A binder for the UPF0102 protein GCM10007876_37230 from Litoribrevibacter faces a chemically mixed site. Nonpolar side chains, helical arginines and a polar loop share one surface, and covering any polar group carries a cost unless its bonds to water are replaced. The binder here is a nanobody (VHH). All structures and binding effects described are computed predictions, and none has been measured.

Target sequence: MKQHPRTLKSTKAIGDQFEAYAKNFLIKQGIKLLSSNFYAKSGEIDLIGKDGDILIFFEVRARSNIKHGRPEETVTPKKQMRIRRTASKFLQTNSKYQNTLCRFDVISIIYTDKDQTINWIKNAF

Starting nanobody: EVQLVESGGGLVQAGGSLRLSCVASGITVSTSQLAWYRQPPGNERDWVATINRSRTLYADSVKGRFTVSRDNAKNTLYLQMNSLEPEDTATYYCWDFFRIIWGQGTLVTVSS

Numbering is sequential along each chain, with no antibody scheme. Target residues are always labelled as such, and all others belong to the nanobody. Each step modifies the reference, the best design so far, and is judged against it.

## Step 1: I100->R

I100, in CDR3, packs against target M81, R84 and R85. Substituting arginine is predicted to be very harmful, and no reliable bound arrangement emerges. Repulsion from the two target arginines is a likely cause.

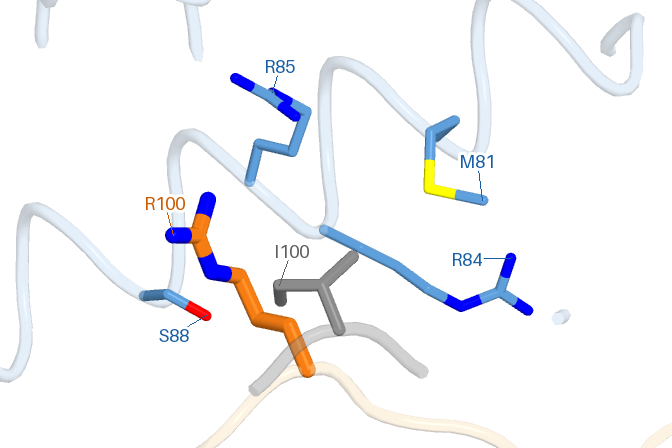
I100->R beside target M81, R84, R85 and S88, with the old side chain gray, the new one orange and target residues blue. The close-ups each come from a single predicted structure, whose polar contacts are dashed; a bond that most other predictions lack is treated as absent in the text.

## Step 2: R53->K

R53, in CDR2, only grazes target N99. The change to lysine is predicted to be neutral. K53 has no lasting contact, while Q33 gains packing against target C102. Both side chains are positive, and neither appears to contribute much.

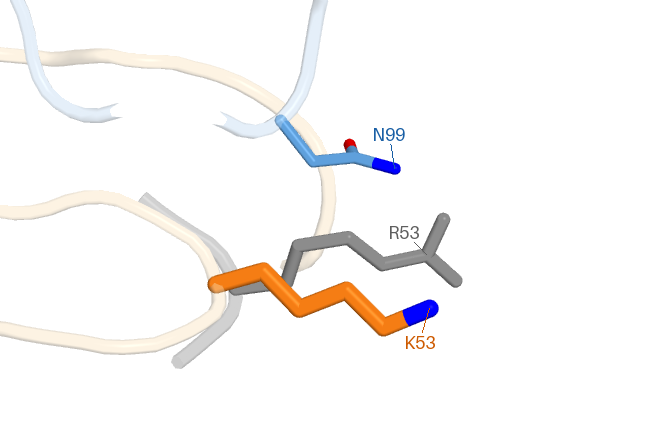
R53->K near target N99.

## Step 3: S54->D and I100->L

S54, in CDR2, has no stable partner, while I100 lies against target M81, R84 and R85. Together the substitutions are predicted to be harmless, and the reference stands. D54 brushes target N99, and L100 retains both arginine contacts. Q33 and Y37 lose hydrogen bonds to the target backbone without an evident net penalty.

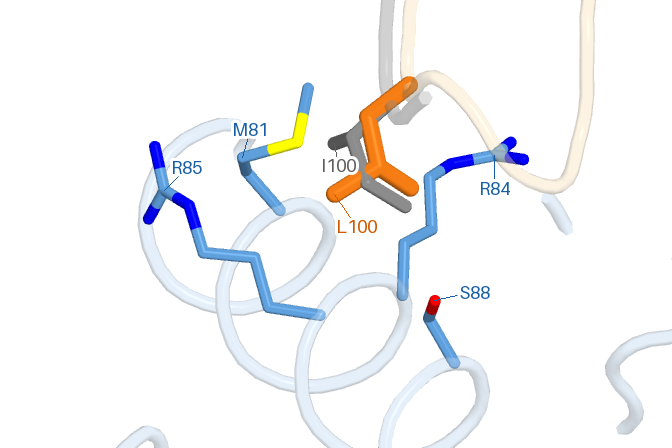
I100->L with target M81, R84, R85 and S88.

## Step 4: N52->Q and I100->F

N52, in CDR2, hydrogen-bonds to the backbone of target N99, and I100 again starts against the target helix. Predicted affinity is essentially unchanged. Q52 preserves the backbone bond, adds another to target N99 and packs against target L101, while F100 covers target R84 and R85. Each replacement seems able to do its predecessor's job, though opposing effects could be cancelling.

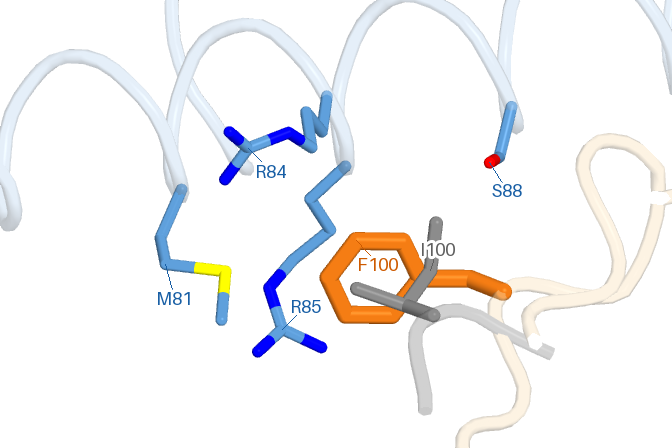
I100->F with target M81, R84, R85 and S88.

## Step 5: R55->W

R55, in CDR2, rests on target I54. With tryptophan here, predicted binding is much weaker, and the nanobody cannot be placed with confidence. A broad, rigid ring may not fit where a flexible chain can bend aside.

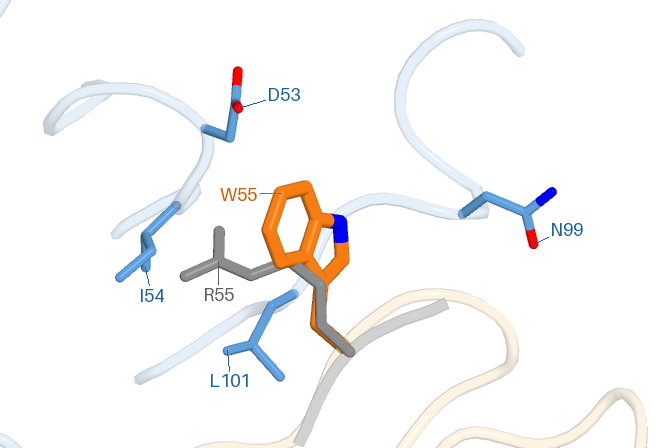
R55->W among target D53, I54, N99 and L101.

## Step 6: Q33->I

Q33, in CDR1, packs against target L101 and hydrogen-bonds to the backbone of target C102. Isoleucine is predicted to be deleterious and yields no dependable model of the complex. Its branched hydrocarbon cannot form that bond, which may leave a target backbone group unsatisfied.

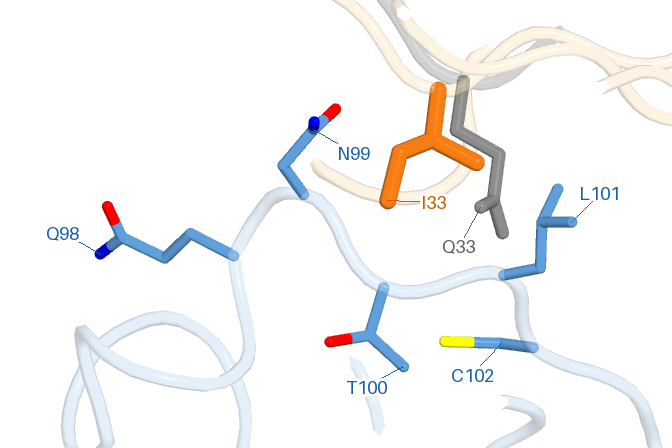
Q33->I beside target Q98, N99, T100, L101 and C102.

## Step 7: S54->Q

S54 has no persistent contact in the reference. Glutamine is predicted to be neutral. It just reaches target N99, and Q33 gains packing against target C102. At this stage, position 54 seems too loosely engaged to matter much.

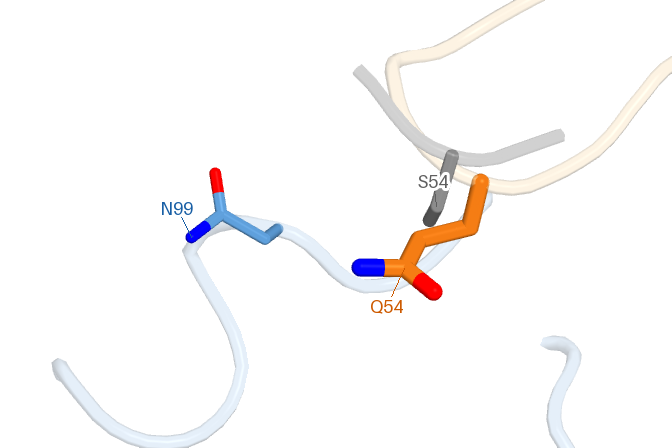
S54->Q near target N99.

## Step 8: L57->F and W95->E

L57, in CDR2, packs against target I54 and L101, and W95, in CDR3, against target R84. The double substitution underperforms severely in silico, with no trustworthy binding geometry. Phenylalanine might crowd its neighbours, or glutamate might fail to replace the large indole surface. Their effects cannot be separated.

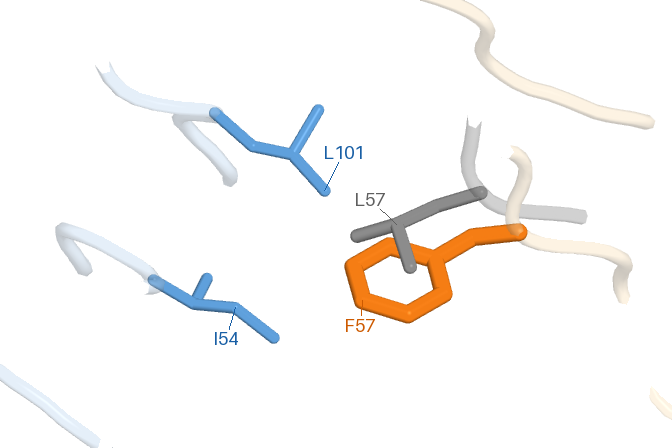
L57->F beside target I54 and L101.

## Step 9: F98->R and R99->N

In CDR3, F98 packs against target L91, while R99 has no steady partner. Predicted affinity increases greatly, and this design becomes the reference. R98 packs against target Q98 and hydrogen-bonds through its backbone to target S88, while the nanobody's N99 remains unengaged. Moving the positive charge along the loop may suit this partly polar surface, but neither substitution can be credited alone.

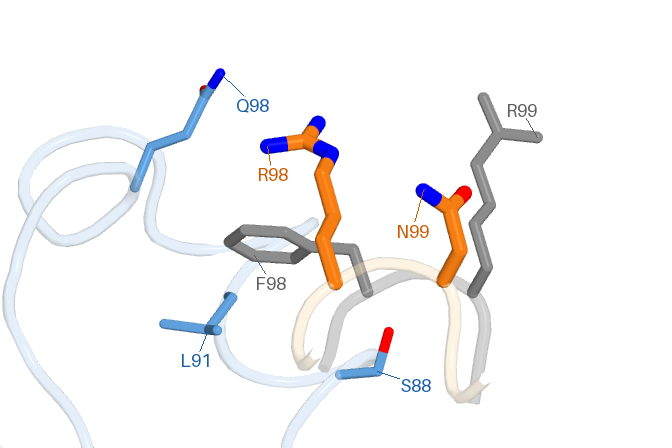
F98->R and R99->N with target S88, L91 and Q98.

## Step 10: N52->S

N52 now touches target L101 as well as bonding to the backbone of target N99. Predicted binding is weaker with serine. S52 keeps the packing but loses the hydrogen bond, probably because it lacks the reach of asparagine or glutamine.

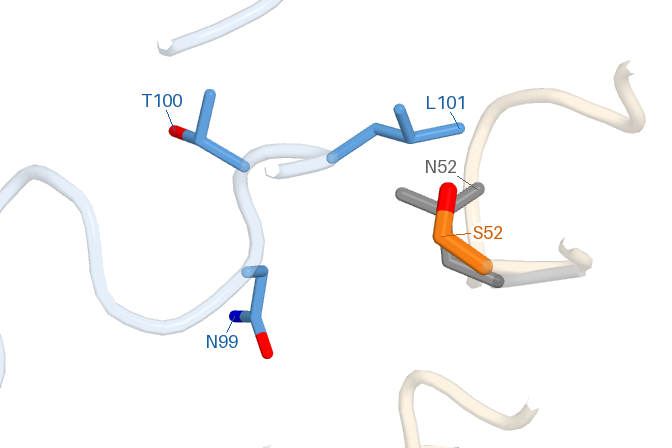
N52->S beside target N99, T100 and L101.

## Step 11: R55->Y

R55 still lies against target I54. Tyrosine is predicted to be strongly deleterious, and no convincing complex results. Taken with tryptophan, this suggests that there is little room for an aromatic ring.

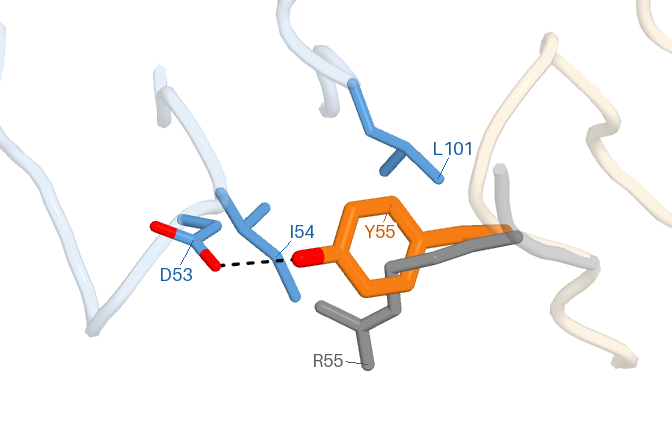
R55->Y among target D53, I54 and L101.

## Step 12: T50->P

T50, in CDR2, packs against target L101. Proline is predicted to be very harmful. That packing survives and Q33 gains a bond to the backbone of target T100, but R55 leaves target I54. The contacts hardly explain so large a loss. Proline, with its constrained backbone and missing amide hydrogen, may distort CDR2.

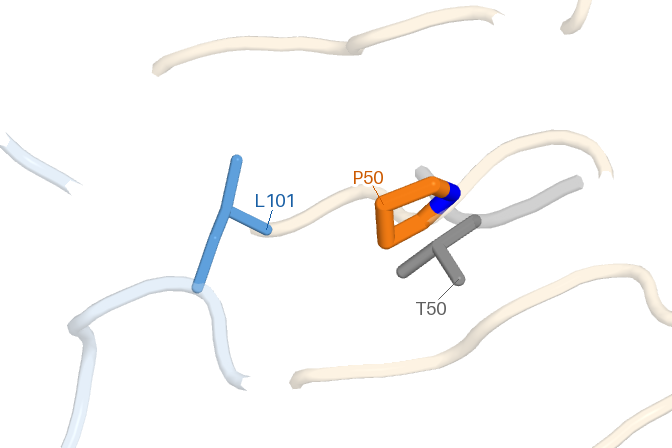
T50->P next to target L101.

## Step 13: R55->G

Glycine removes the side chain through which R55 contacts target I54. The variant outperforms the reference in silico and replaces it. G55 only skims target L101, but Q33 and S54 gain hydrogen bonds to the backbones of target T100 and N99, respectively, and F97 gains packing against target A87. Less bulk and more flexibility plausibly let CDR2 settle against the target loop, consistent with the poor showing of both aromatics.

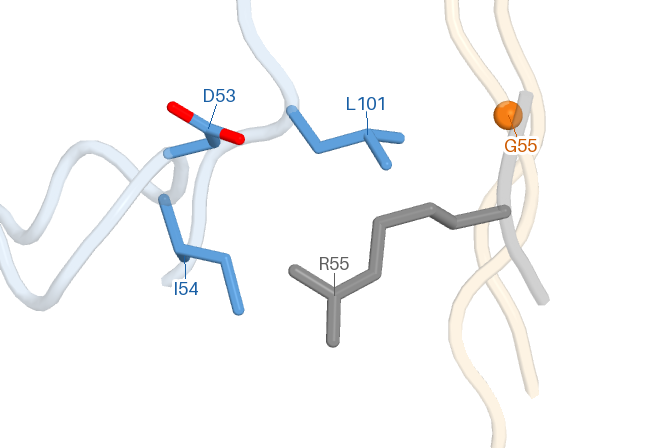
R55->G among target D53, I54 and L101.

## Step 14: Q33->Y

Q33 now hydrogen-bonds to the backbones of target T100 and C102 and packs against target L101 and C102. With tyrosine, predicted affinity decreases sharply. Y33 retains only the contacts with target C102, and new contacts from R53 and R98 do not compensate. Glutamine's slender amide, both donor and acceptor, apparently fits here as neither tyrosine nor isoleucine does.

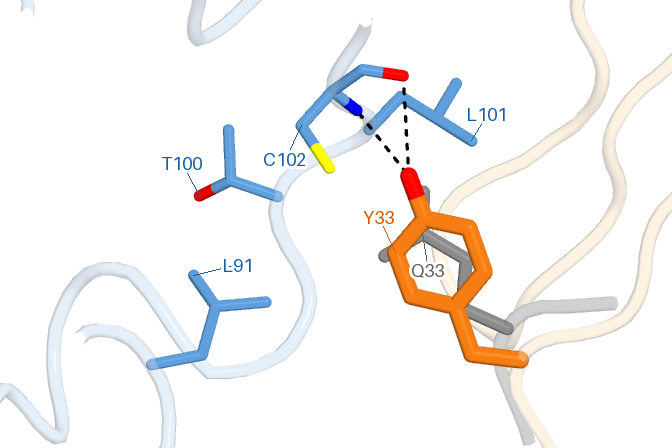
Q33->Y with target L91, T100, L101 and C102.

## Step 15: S54->E

Since step 13, S54 has been hydrogen-bonded to the backbone of target N99. Predicted binding is far weaker with glutamate, which touches that residue without forming the bond. Aspartate and glutamine were tolerated before this bond existed, so the position has probably become selective as the loop engaged.

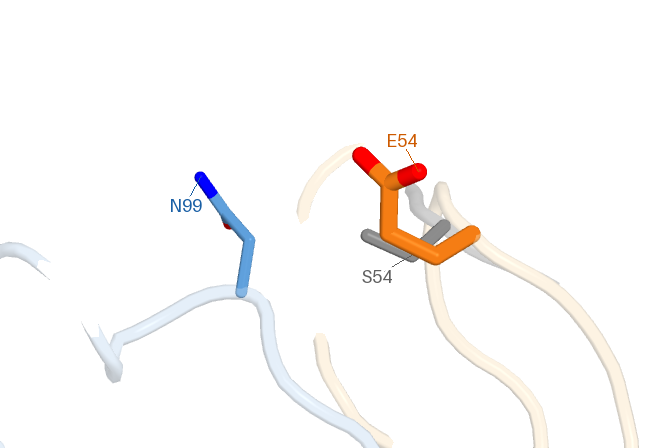
S54->E near target N99.

## Step 16: I100->D

I100 still packs against target M81, R84 and R85. Aspartate is predicted to be beneficial and is carried into the reference. D100 packs against target R85 and forms a salt bridge with it. Elsewhere, F97 takes over from R98 in bonding to target S88, R98 bonds to the backbone of target L91, and E44 reaches target P77, while Y37 and L57 each lose a contact. Charge best explains the series: arginine is penalized, leucine and phenylalanine are tolerated, and an acid is favored.

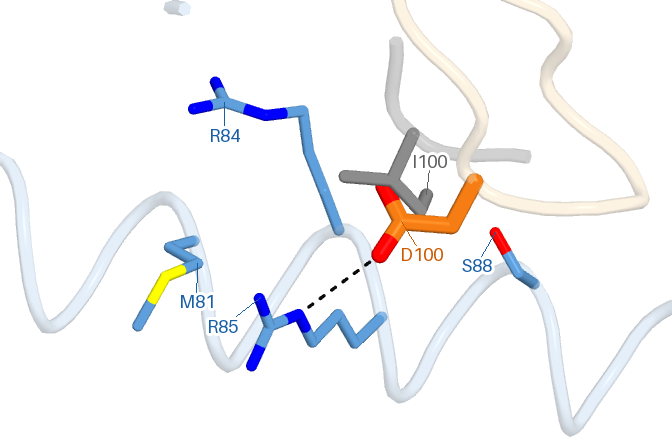
I100->D with target M81, R84, R85 and S88.

## Step 17: N52->D

N52 bonds to the backbones of target N99 and T100 and packs against target L101. Despite its similar shape, aspartate is predicted to be highly deleterious. D52 bonds to the backbone of target L101 instead, S54 loses its hydrogen bond, and F97 leaves target F57. A carboxylate cannot donate hydrogen bonds, so this position probably needs an amide's donor as well as its reach.

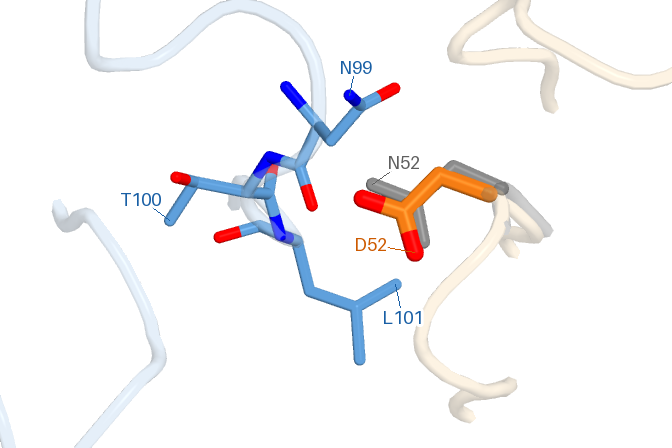
N52->D beside target N99, T100 and L101.

## Step 18: R53->I and W95->D

R53 lightly touches target N99, while W95 packs against target R84 and F104. The pair underperforms badly in silico. I53 packs against target N99 and D95 forms a salt bridge with target R84, but the contact with target F104 disappears and Q33 loses its hold on target T100 and L101. A salt bridge may be poor compensation for tryptophan's surface, although neither acid at position 95 is tested alone.

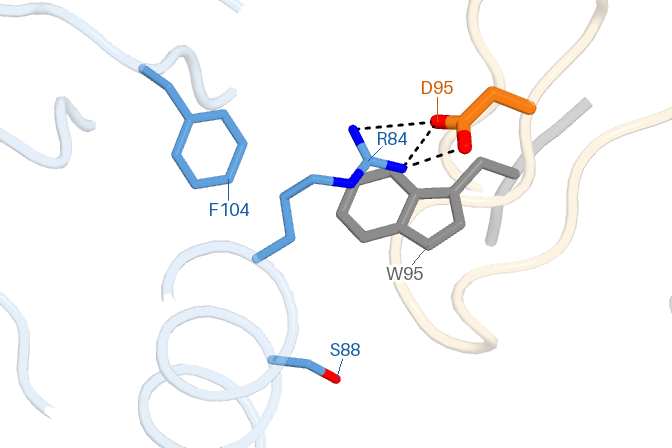
W95->D with target R84, S88 and F104.

## Step 19: T56->V

T56, in CDR2, makes only glancing contact with target L101. Valine is predicted to be harmless but brings no gain, so the reference stands. The same faint contact persists, suggesting that the threonine hydroxyl matters little.

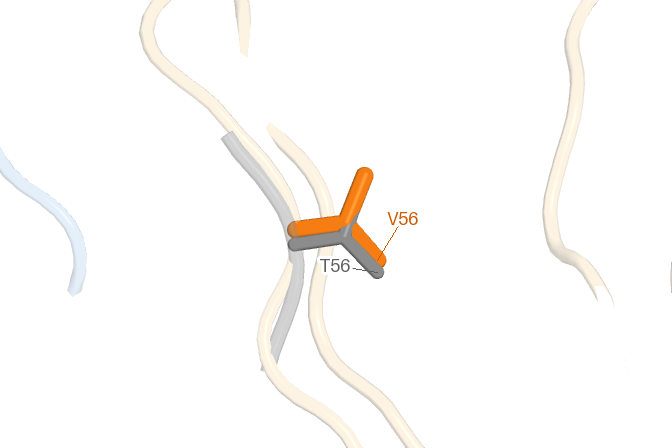
T56->V, with no target residue close enough to be drawn.

## The resulting design

The best design carries R55->G, F98->R, R99->N and I100->D. Its predicted binding is much stronger than that of the starting nanobody, and its interface is modelled with confidence.

Final sequence: EVQLVESGGGLVQAGGSLRLSCVASGITVSTSQLAWYRQPPGNERDWVATINRSGTLYADSVKGRFTVSRDNAKNTLYLQMNSLEPEDTATYYCWDFRNDIWGQGTLVTVSS

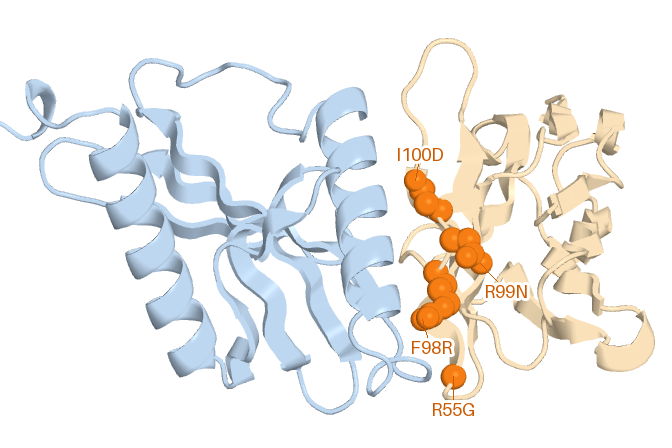
The whole final complex, with the target pale blue, the nanobody pale orange and side chains that differ from the start as orange spheres.

## What the target wants

Along the backbone of target N99, T100 and C102, the predictions favor neutral hydrogen-bonding side chains: glutamine at 33, an amide at 52 and serine at 54, with glycine at 55 apparently giving them room.

The nonpolar surface is covered by L57 on target L101, W95 on target R84 and F104, and F97 on target F57, L91, C102 and F104. Framework residues Y37, E44, W47 and W102 extend the packing. These roles rest mainly on modelled contacts, since none of these residues is changed alone.

Against the target helix, the predictions favor an acid at 100 to pair with target R85, and the combination of R98 and N99, with R98 reaching target L91 and Q92. Positions 53 and 56 tolerate conservative changes.

The predictions disfavor arginine at 100, aromatics at 55, proline at 50, isoleucine or tyrosine at 33, serine or aspartate at 52, and glutamate at 54 once that position bonds to the target. Acids at 95 are also suspect: a nearby target arginine does not by itself justify giving up a well-packed ring.